Substitutions in a nanobody designed against a bacterial MerR-type protein

The target is a bacterial HTH merR-type domain-containing protein, and the sequence used may represent a single domain of it. The site is mostly helical and mixes nonpolar side chains with polar and charged ones.

Target sequence: MKIGEITNKTNLPASTLRYYEKKGLLKVDRDKNGRRYYKESDIEWIKFIRRLKETGMLIKDIQHYSELRYVGSITMPERLQILQLHRNYVLEQQLKWTEYLQNLDDKIEFYQQSIKNMTKHNL

Starting nanobody (VHH) sequence: QVQLQESGGGLVQAGGSLRLSCAASGRTDSILLMGWFRQAPGKEREFVATIFRISGGPYYTDSVKGRFTISRDNAKNTVYLQMNSLKPDDTAVYYCAATSEPSVLIYREDNWDYWGQGTQVTVSS

This is the structural model for those sequences.
């Protein structure tokens, strides 16, 4: 499929897909006229690259994961280890934001009580 | 700046045990990952074990699985490496390492920001 169709199916801009190719995350074949040609299997792969990036995986680590994926099924154990390590990184961020939310909630509760006490005394 | 100080190295007979400690000081609140590397004479420095500061999830190189245990005490900013069933091949200088932005390529020493001075572990037959 051409770049216009793959952008529609992945809901990603053409510039993003060219960036993925430039960074070696996605290997893109050329047709007989030299134009980019994408496979049906590239749709799910592109969506997965996006998820890795959105969850904060470093670009150099996504590059390494992609190299392993293009080697084939023999690298599945190493790819699994990469995702397990990334999961722990995502958990670190989740726990940090949980703490930040608790601190914010404590401050909100302090102001709610202060305002309630002011209203009581003005009766 | 983060500073790392190892302790607990020494001489031990094959089959024995040692416990290494690494205390972190300085700007430690940004550290996400701490771990251990080792360097045998004439060899490159190799990954041994790591642990995430909050989530845990310890990871080991294959040659030490089941024999070594990494743990942490976050109140003291310290990690421990319990080394059991020691072999002559475990003889090396053991280095503590830490990073604030962990790469999933944990075996690569250039992905670690801070290093200790090393502690010698010698296992005699």
């Amino acid at each position: 499929m051409k770049i216009g169709e793959i952008t529609n199916k992945t809901n990603l801009p053409a510039s993003t897909l060219r960036y993925y190719e430039k960074k070696g995350l996605l290997k893109v074949d050329r047709d007989k006229n030299g134009r980019r040609y994408y496979k049906e299997s590239d749709i799910e792969w592109i969506k997965f690259i996006r998820r890795l990036k959105e969850t904060g995986m470093l670009i150099k680590d996504i590059q390494h994961y992609s190299e392993l994926r293009y080697v084939g099924s023999i690298t599945m154990p190493e790819r699994l280890q990469i995702l397990q390590l990334h999961r722990n990184y995502v958990l670190e961020q989740q726990l940090k934001w949980t703490e930040y939310l608790q601190n914010l909630d404590d401050k909100i509760e302090f102001y709610q009580q202060s305002i309630k006490n002011m209203t009581k005394h003005n009766l | 700046q983060v500073q790392l100080q190892e302790s607990g190295g020494g001489l031990v007979q094959a089959g024995g045990s040692l416990r290494l400690s690494c205390a972190a000081s300085g700007r430690t609140d940004s550290i996400l990952l701490m771990g251990w590397f080792r360097q045998a004479p004439g060899k490159e420095r190799e990954f041994v074990a790591t642990i995430f500061r909050i989530s845990g999830g310890p990871y080991y190189t294959d040659s030490v699985k089941g024999r070594f245990t990494i743990s942490r005490d976050n109140a003291k900013n310290t990690v421990y490496l319990q080394m059991n069933s020691l072999k002559p091949d475990d003889t090396a200088v053991y280095y503590c390492a830490a990073t604030s932005e962990p790469s999933v390529l944990i075996y690569r020493e250039d992905n670690w920001d801070y290093w200790g001075q090393g502690t010698q572990v010698t296992v005699s037959s």

All structures and binding outcomes described here are computed predictions, not measurements. Residues are numbered sequentially along each chain, without an antibody numbering scheme. Each candidate is made from the best design so far, called the template, and compared with it.

At the start, binder Leu32 in CDR1 rests against target Tyr89. In CDR2, Phe52, Ile54, Ser55 and Tyr59 meet the target stretch from Gln84 to Leu95. CDR3 shares part of that surface, reaches target Ile82 and His64, and hydrogen bonds to target Lys60 and Asp61.

G56K+Y59M, in CDR2, is about level with the template by the score. Binder position 56 has no persistent contact as either glycine or lysine. Met59 still touches target Leu85 but gives up the tyrosine's packing on target Asn88 and its hydrogen bonds to Asn88 and the Gln84 backbone, while binder Ser55 gains contact with target Glu92. The lost bonds seem dispensable or compensated. Neither substitution is kept.

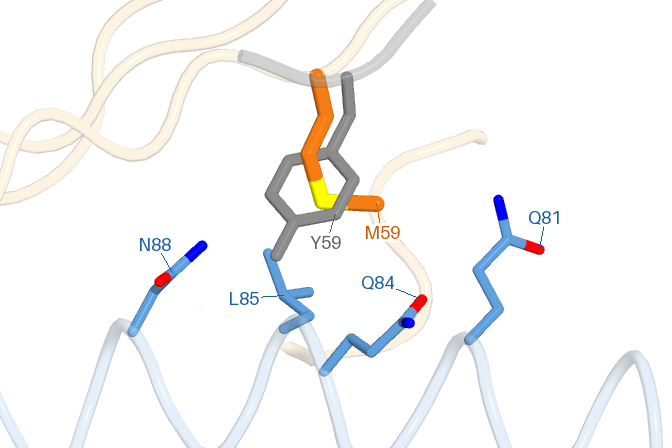
Y59M is shown beside target Gln84, Leu85 and Asn88, with the old side chain gray, the new one orange and target residues blue. These views use one predicted model apiece and draw its polar contacts as dashes; the description keeps to bonds found in a majority of the models.

L105E, in CDR3, is expected to hurt. Binder Leu105 lies against target His64, whereas the glutamate variant cannot be placed reliably on the target. Burying a carboxylate where a nonpolar side chain sat may be costly, though there is no dependable structure to show this. The leucine stays.

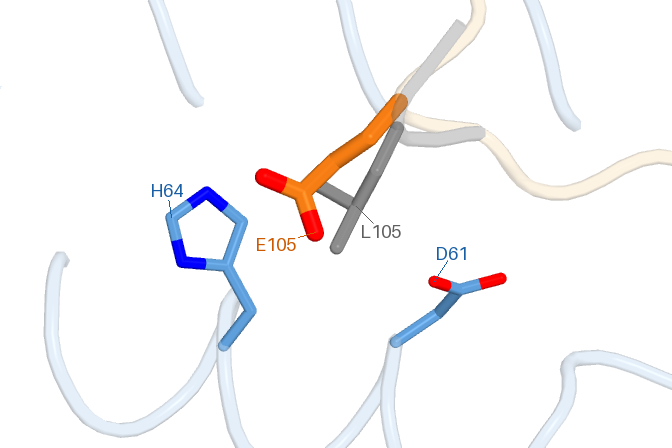
L105E is shown with target Asp61 and His64.

The candidate Y59N+P102F is expected to be a stronger binder. In CDR3, Pro102 touches only target Tyr89, while Phe102 spans target Leu85 and Tyr89, plausibly covering more nonpolar surface. In CDR2, Asn59 retains only the Leu85 contact, as methionine did. The phenylalanine is an appealing explanation, but neither substitution is tested alone. Both enter the template.

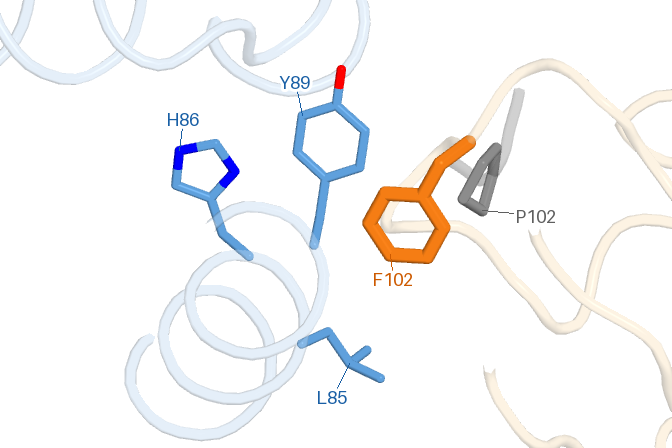
P102F is shown with target Leu85, His86 and Tyr89.

F52H, in CDR2, is inferior by the score. Binder Phe52 lies across target Asn88, Tyr89 and Glu92, but histidine reaches only Glu92, and binder Ser55 loses touch with target Leu91. The smaller, more polar ring probably covers this helical surface less well, and it is not adopted.

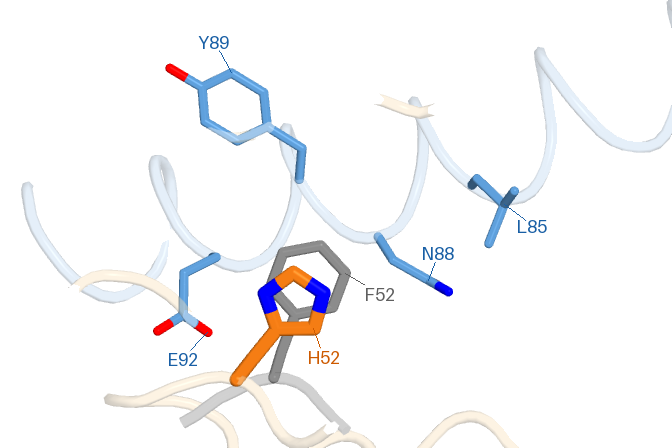
F52H is shown with target Asn88, Tyr89 and Glu92.

With F52I at the same position, the nanobody is expected to be a weaker binder. Isoleucine also keeps only target Glu92, and binder Ile54 loses its contact with target Lys96. Since neither a polar ring nor a branched hydrocarbon replaces it, Phe52 appears to contribute through a face that is both broad and nonpolar. It remains in the template.

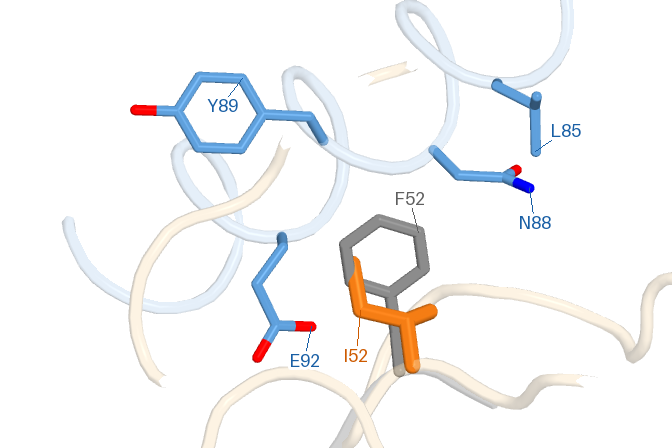
F52I is shown with target Asn88, Tyr89 and Glu92.

E101R, in CDR3, is expected to make little difference. Binder Glu101 touches Leu58 in a target loop, and arginine finds no lasting partner. Tolerance of a charge reversal suggests that this position is peripheral. The template is unchanged.

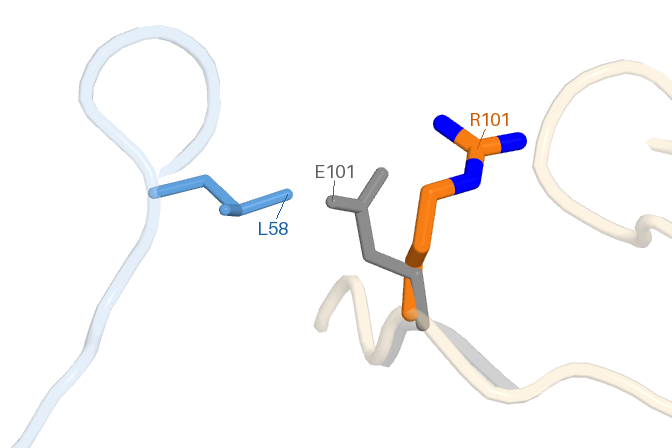
E101R is shown with target Leu58.

I54R, in CDR2, is expected to help. Arginine preserves the isoleucine's backbone hydrogen bond to target Glu92 and its packing along Glu92, Leu95 and Lys96, and adds salt bridges to target Glu92 and Glu99. Binder Ser55 meanwhile trades a hydrogen bond to Glu92 for one to the target Asn88 backbone. The arginine's long aliphatic stem probably stands in for isoleucine while its charged tip complements the acidic residues. This candidate becomes the template.

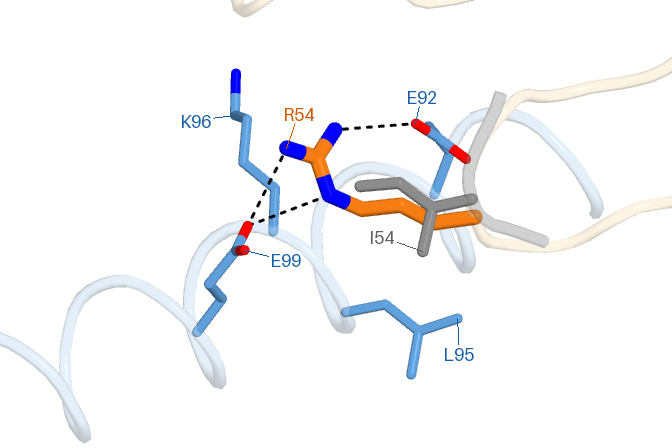
I54R is shown with target Glu92, Leu95, Lys96 and Glu99.

I106F, in CDR3, leaves the score essentially unchanged. Either side chain rests on target Leu85, and binder Val104 now touches that leucine too. The extra bulk seems to be accommodated without benefit, so Ile106 stays.

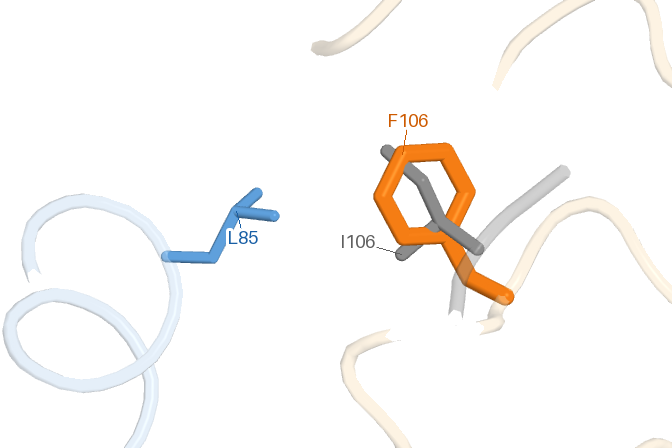
I106F is shown with target Leu85.

L32N+V104H, spanning CDR1 and CDR3, is expected to give a much weaker binder. Binder Leu32 grazes target Tyr89, Glu92 and Gln93, whereas Asn32 makes no consistent contact. His104 keeps the valine's contacts with target Asp61 and Ile82, extends to Met57, Leu85 and His86, and adds hydrogen bonds to Asp61 and His86. Binder Ser55, however, loses its bond to the target Asn88 backbone and its packing against Glu92. The contacts do not readily explain so large a drop. Replacing nonpolar residues with polar ones may carry a desolvation cost, but the two effects cannot be separated. The candidate is set aside.

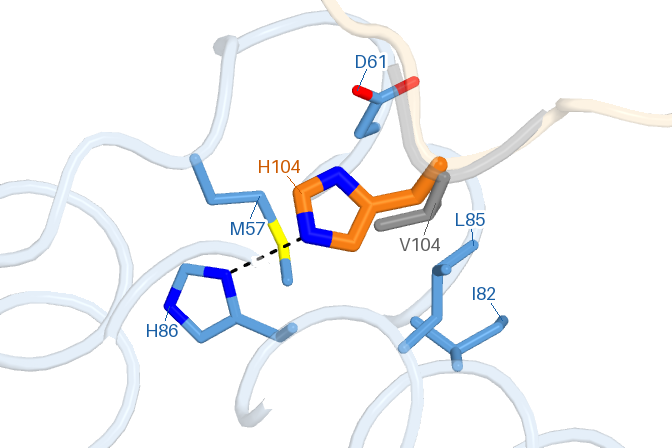
V104H is shown with target Met57, Asp61, Ile82, Leu85 and His86.

R53K, in CDR2, is roughly equivalent to the template by the score. Both side chains are positive and only brush target Glu92, so the exchange probably alters little at the interface. Arg53 is retained.

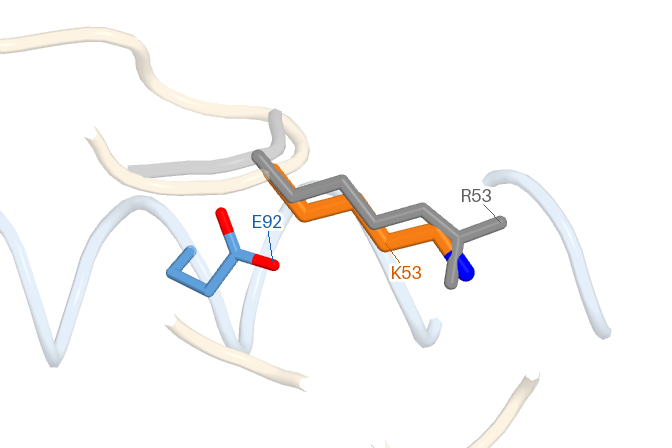
R53K is shown with target Glu92.

F52R+R54G+E101T, across CDR2 and CDR3, is far inferior by the score, and no reliable binding arrangement emerges. The candidate removes the ring that covers target Asn88, Tyr89 and Glu92, along with the arginine that pairs with target Glu92 and Glu99. Binder Glu101 only skims target Leu58 and tolerated arginine earlier, so the CDR2 changes are the likelier cause, although none is isolated here. The template stands.

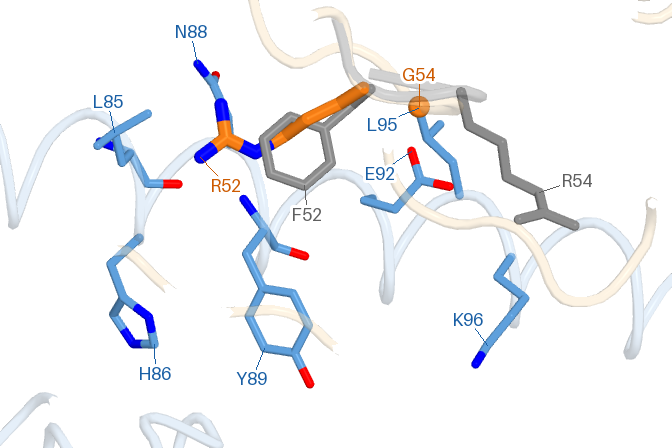
F52R and R54G are laid onto the template's pose, near target Asn88, Tyr89, Glu92, Leu95 and Lys96.

The CDR2 pair R54W+S55K is expected to hurt. Trp54 lies against target Glu92, Lys96 and Glu99, but lacks the arginine's salt bridges and its Leu95 contact. Lys55 loses the serine's packing on target Leu91 and Glu92 and its bond to the Asn88 backbone. Both positions keep their backbone bonds to Glu92. New hydrogen bonds, from the backbones of binder Arg53 and Gly56 to target Glu92 and from binder Asn59 to target Asn88, apparently do not make up for the losses. Neither substitution is carried forward.

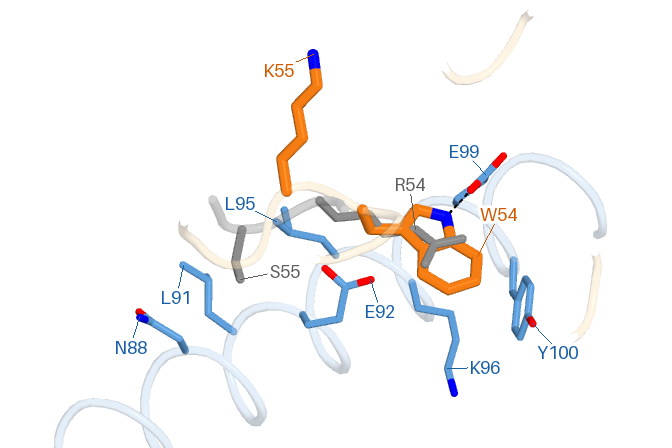
R54W and S55K are shown with target Asn88, Leu91, Glu92, Leu95, Lys96 and Glu99.

With I106F+Y107L in CDR3, the candidate is expected to be a weaker binder. Binder Phe106 again takes over the contact with target Leu85, joined by Val104, while Leu107 loses the tyrosine's hydrogen bond to target Gln81 and finds no replacement. Because I106F alone was neutral, the decline points to Y107L or to the combination. Both are discarded.

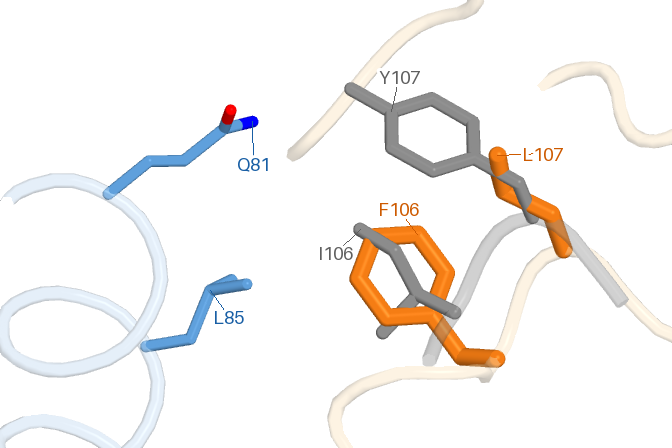
I106F and Y107L are shown with target Gln81 and Leu85.

Y107F is expected to have little effect. Phenylalanine also forfeits the hydrogen bond to target Gln81, so losing that bond is unlikely to explain the preceding result by itself. The aromatic ring may matter more than the hydroxyl, perhaps by supporting the shape of CDR3. The template keeps Tyr107.

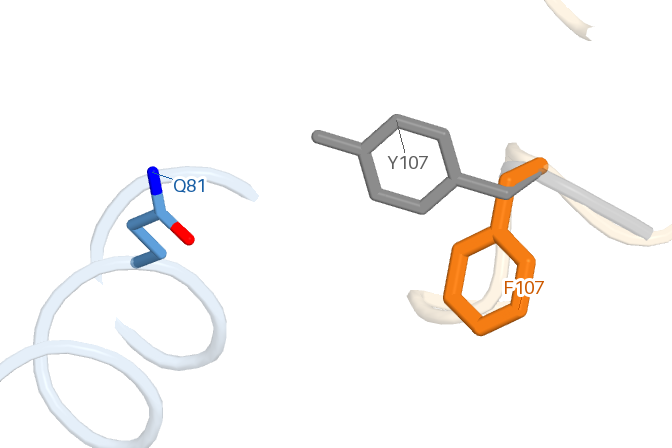
Y107F is shown with target Gln81.

L32V+G57I+E101Q, with one substitution in each CDR, is superior by the score. Glancing contacts become firmer at each position: binder Val32 settles on target Tyr89, Ile57 on target Asn88 and Gln101 on target Leu58. Binder Arg53 and Ser55 gain hydrogen bonds to target Glu92, the former through its backbone, and binder Val104 meets target Leu85. In exchange, binder Arg54 loses its salt bridge to Glu92, and Ser55 its contacts with target Asn88 and Leu91. Closer packing around the site may account for the gain, which belongs to the set as a whole. All three are kept.

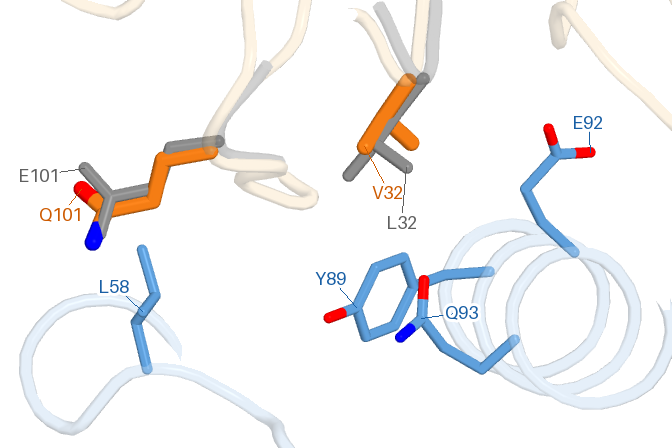
L32V and E101Q are shown with target Leu58, Tyr89, Glu92 and Gln93.

This last candidate is the best design overall. It carries L32V+I54R+G57I+Y59N+E101Q+P102F and is far superior to the starting nanobody by the score, with an interface predicted at moderate confidence.

Final sequence: QVQLQESGGGLVQAGGSLRLSCAASGRTDSIVLMGWFRQAPGKEREFVATIFRRSGIPNYTDSVKGRFTISRDNAKNTVYLQMNSLKPDDTAVYYCAATSQFSVLIYREDNWDYWGQGTQVTVSS

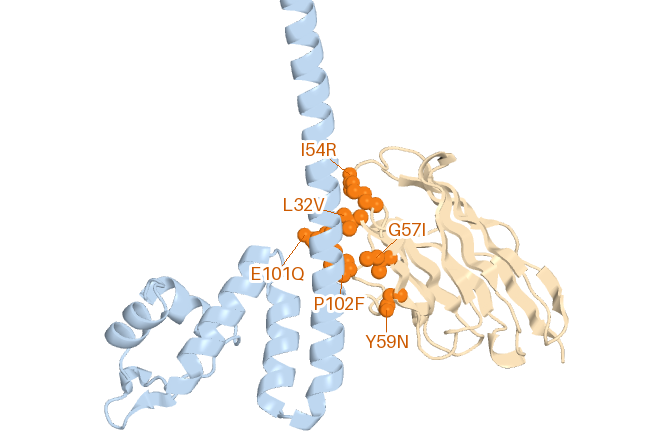
The final complex is shown with the target pale blue, the binder pale orange and the side chains that differ from the start as orange spheres.

The predictions favor a binder that covers target Leu85, Asn88 and Tyr89 with nonpolar side chains and meets the nearby glutamates with a positive charge. The clearest evidence is for phenylalanine at binder position 52, arginine at 54, and leucine over glutamate at 105, beside target His64. Binder Phe102, Val32, Ile57, Asn59 and Gln101 are supported only in combination. Hydrogen bonds from binder residues 53 to 55 to target Glu92, from Ser103 and Val104 to target Asp61, and from Asn111 to target Lys60 accompany this packing. Binder positions 53, 59, 101 and 106 tolerate some change, and 107 accepts either tyrosine or phenylalanine. The changes to avoid are smaller or more polar residues at 52 and an acid at 105 and, on the less direct evidence of combined substitutions, polar residues at 32 and 104, loss of the charge at 54, lysine at 55 and loss of the ring at 107.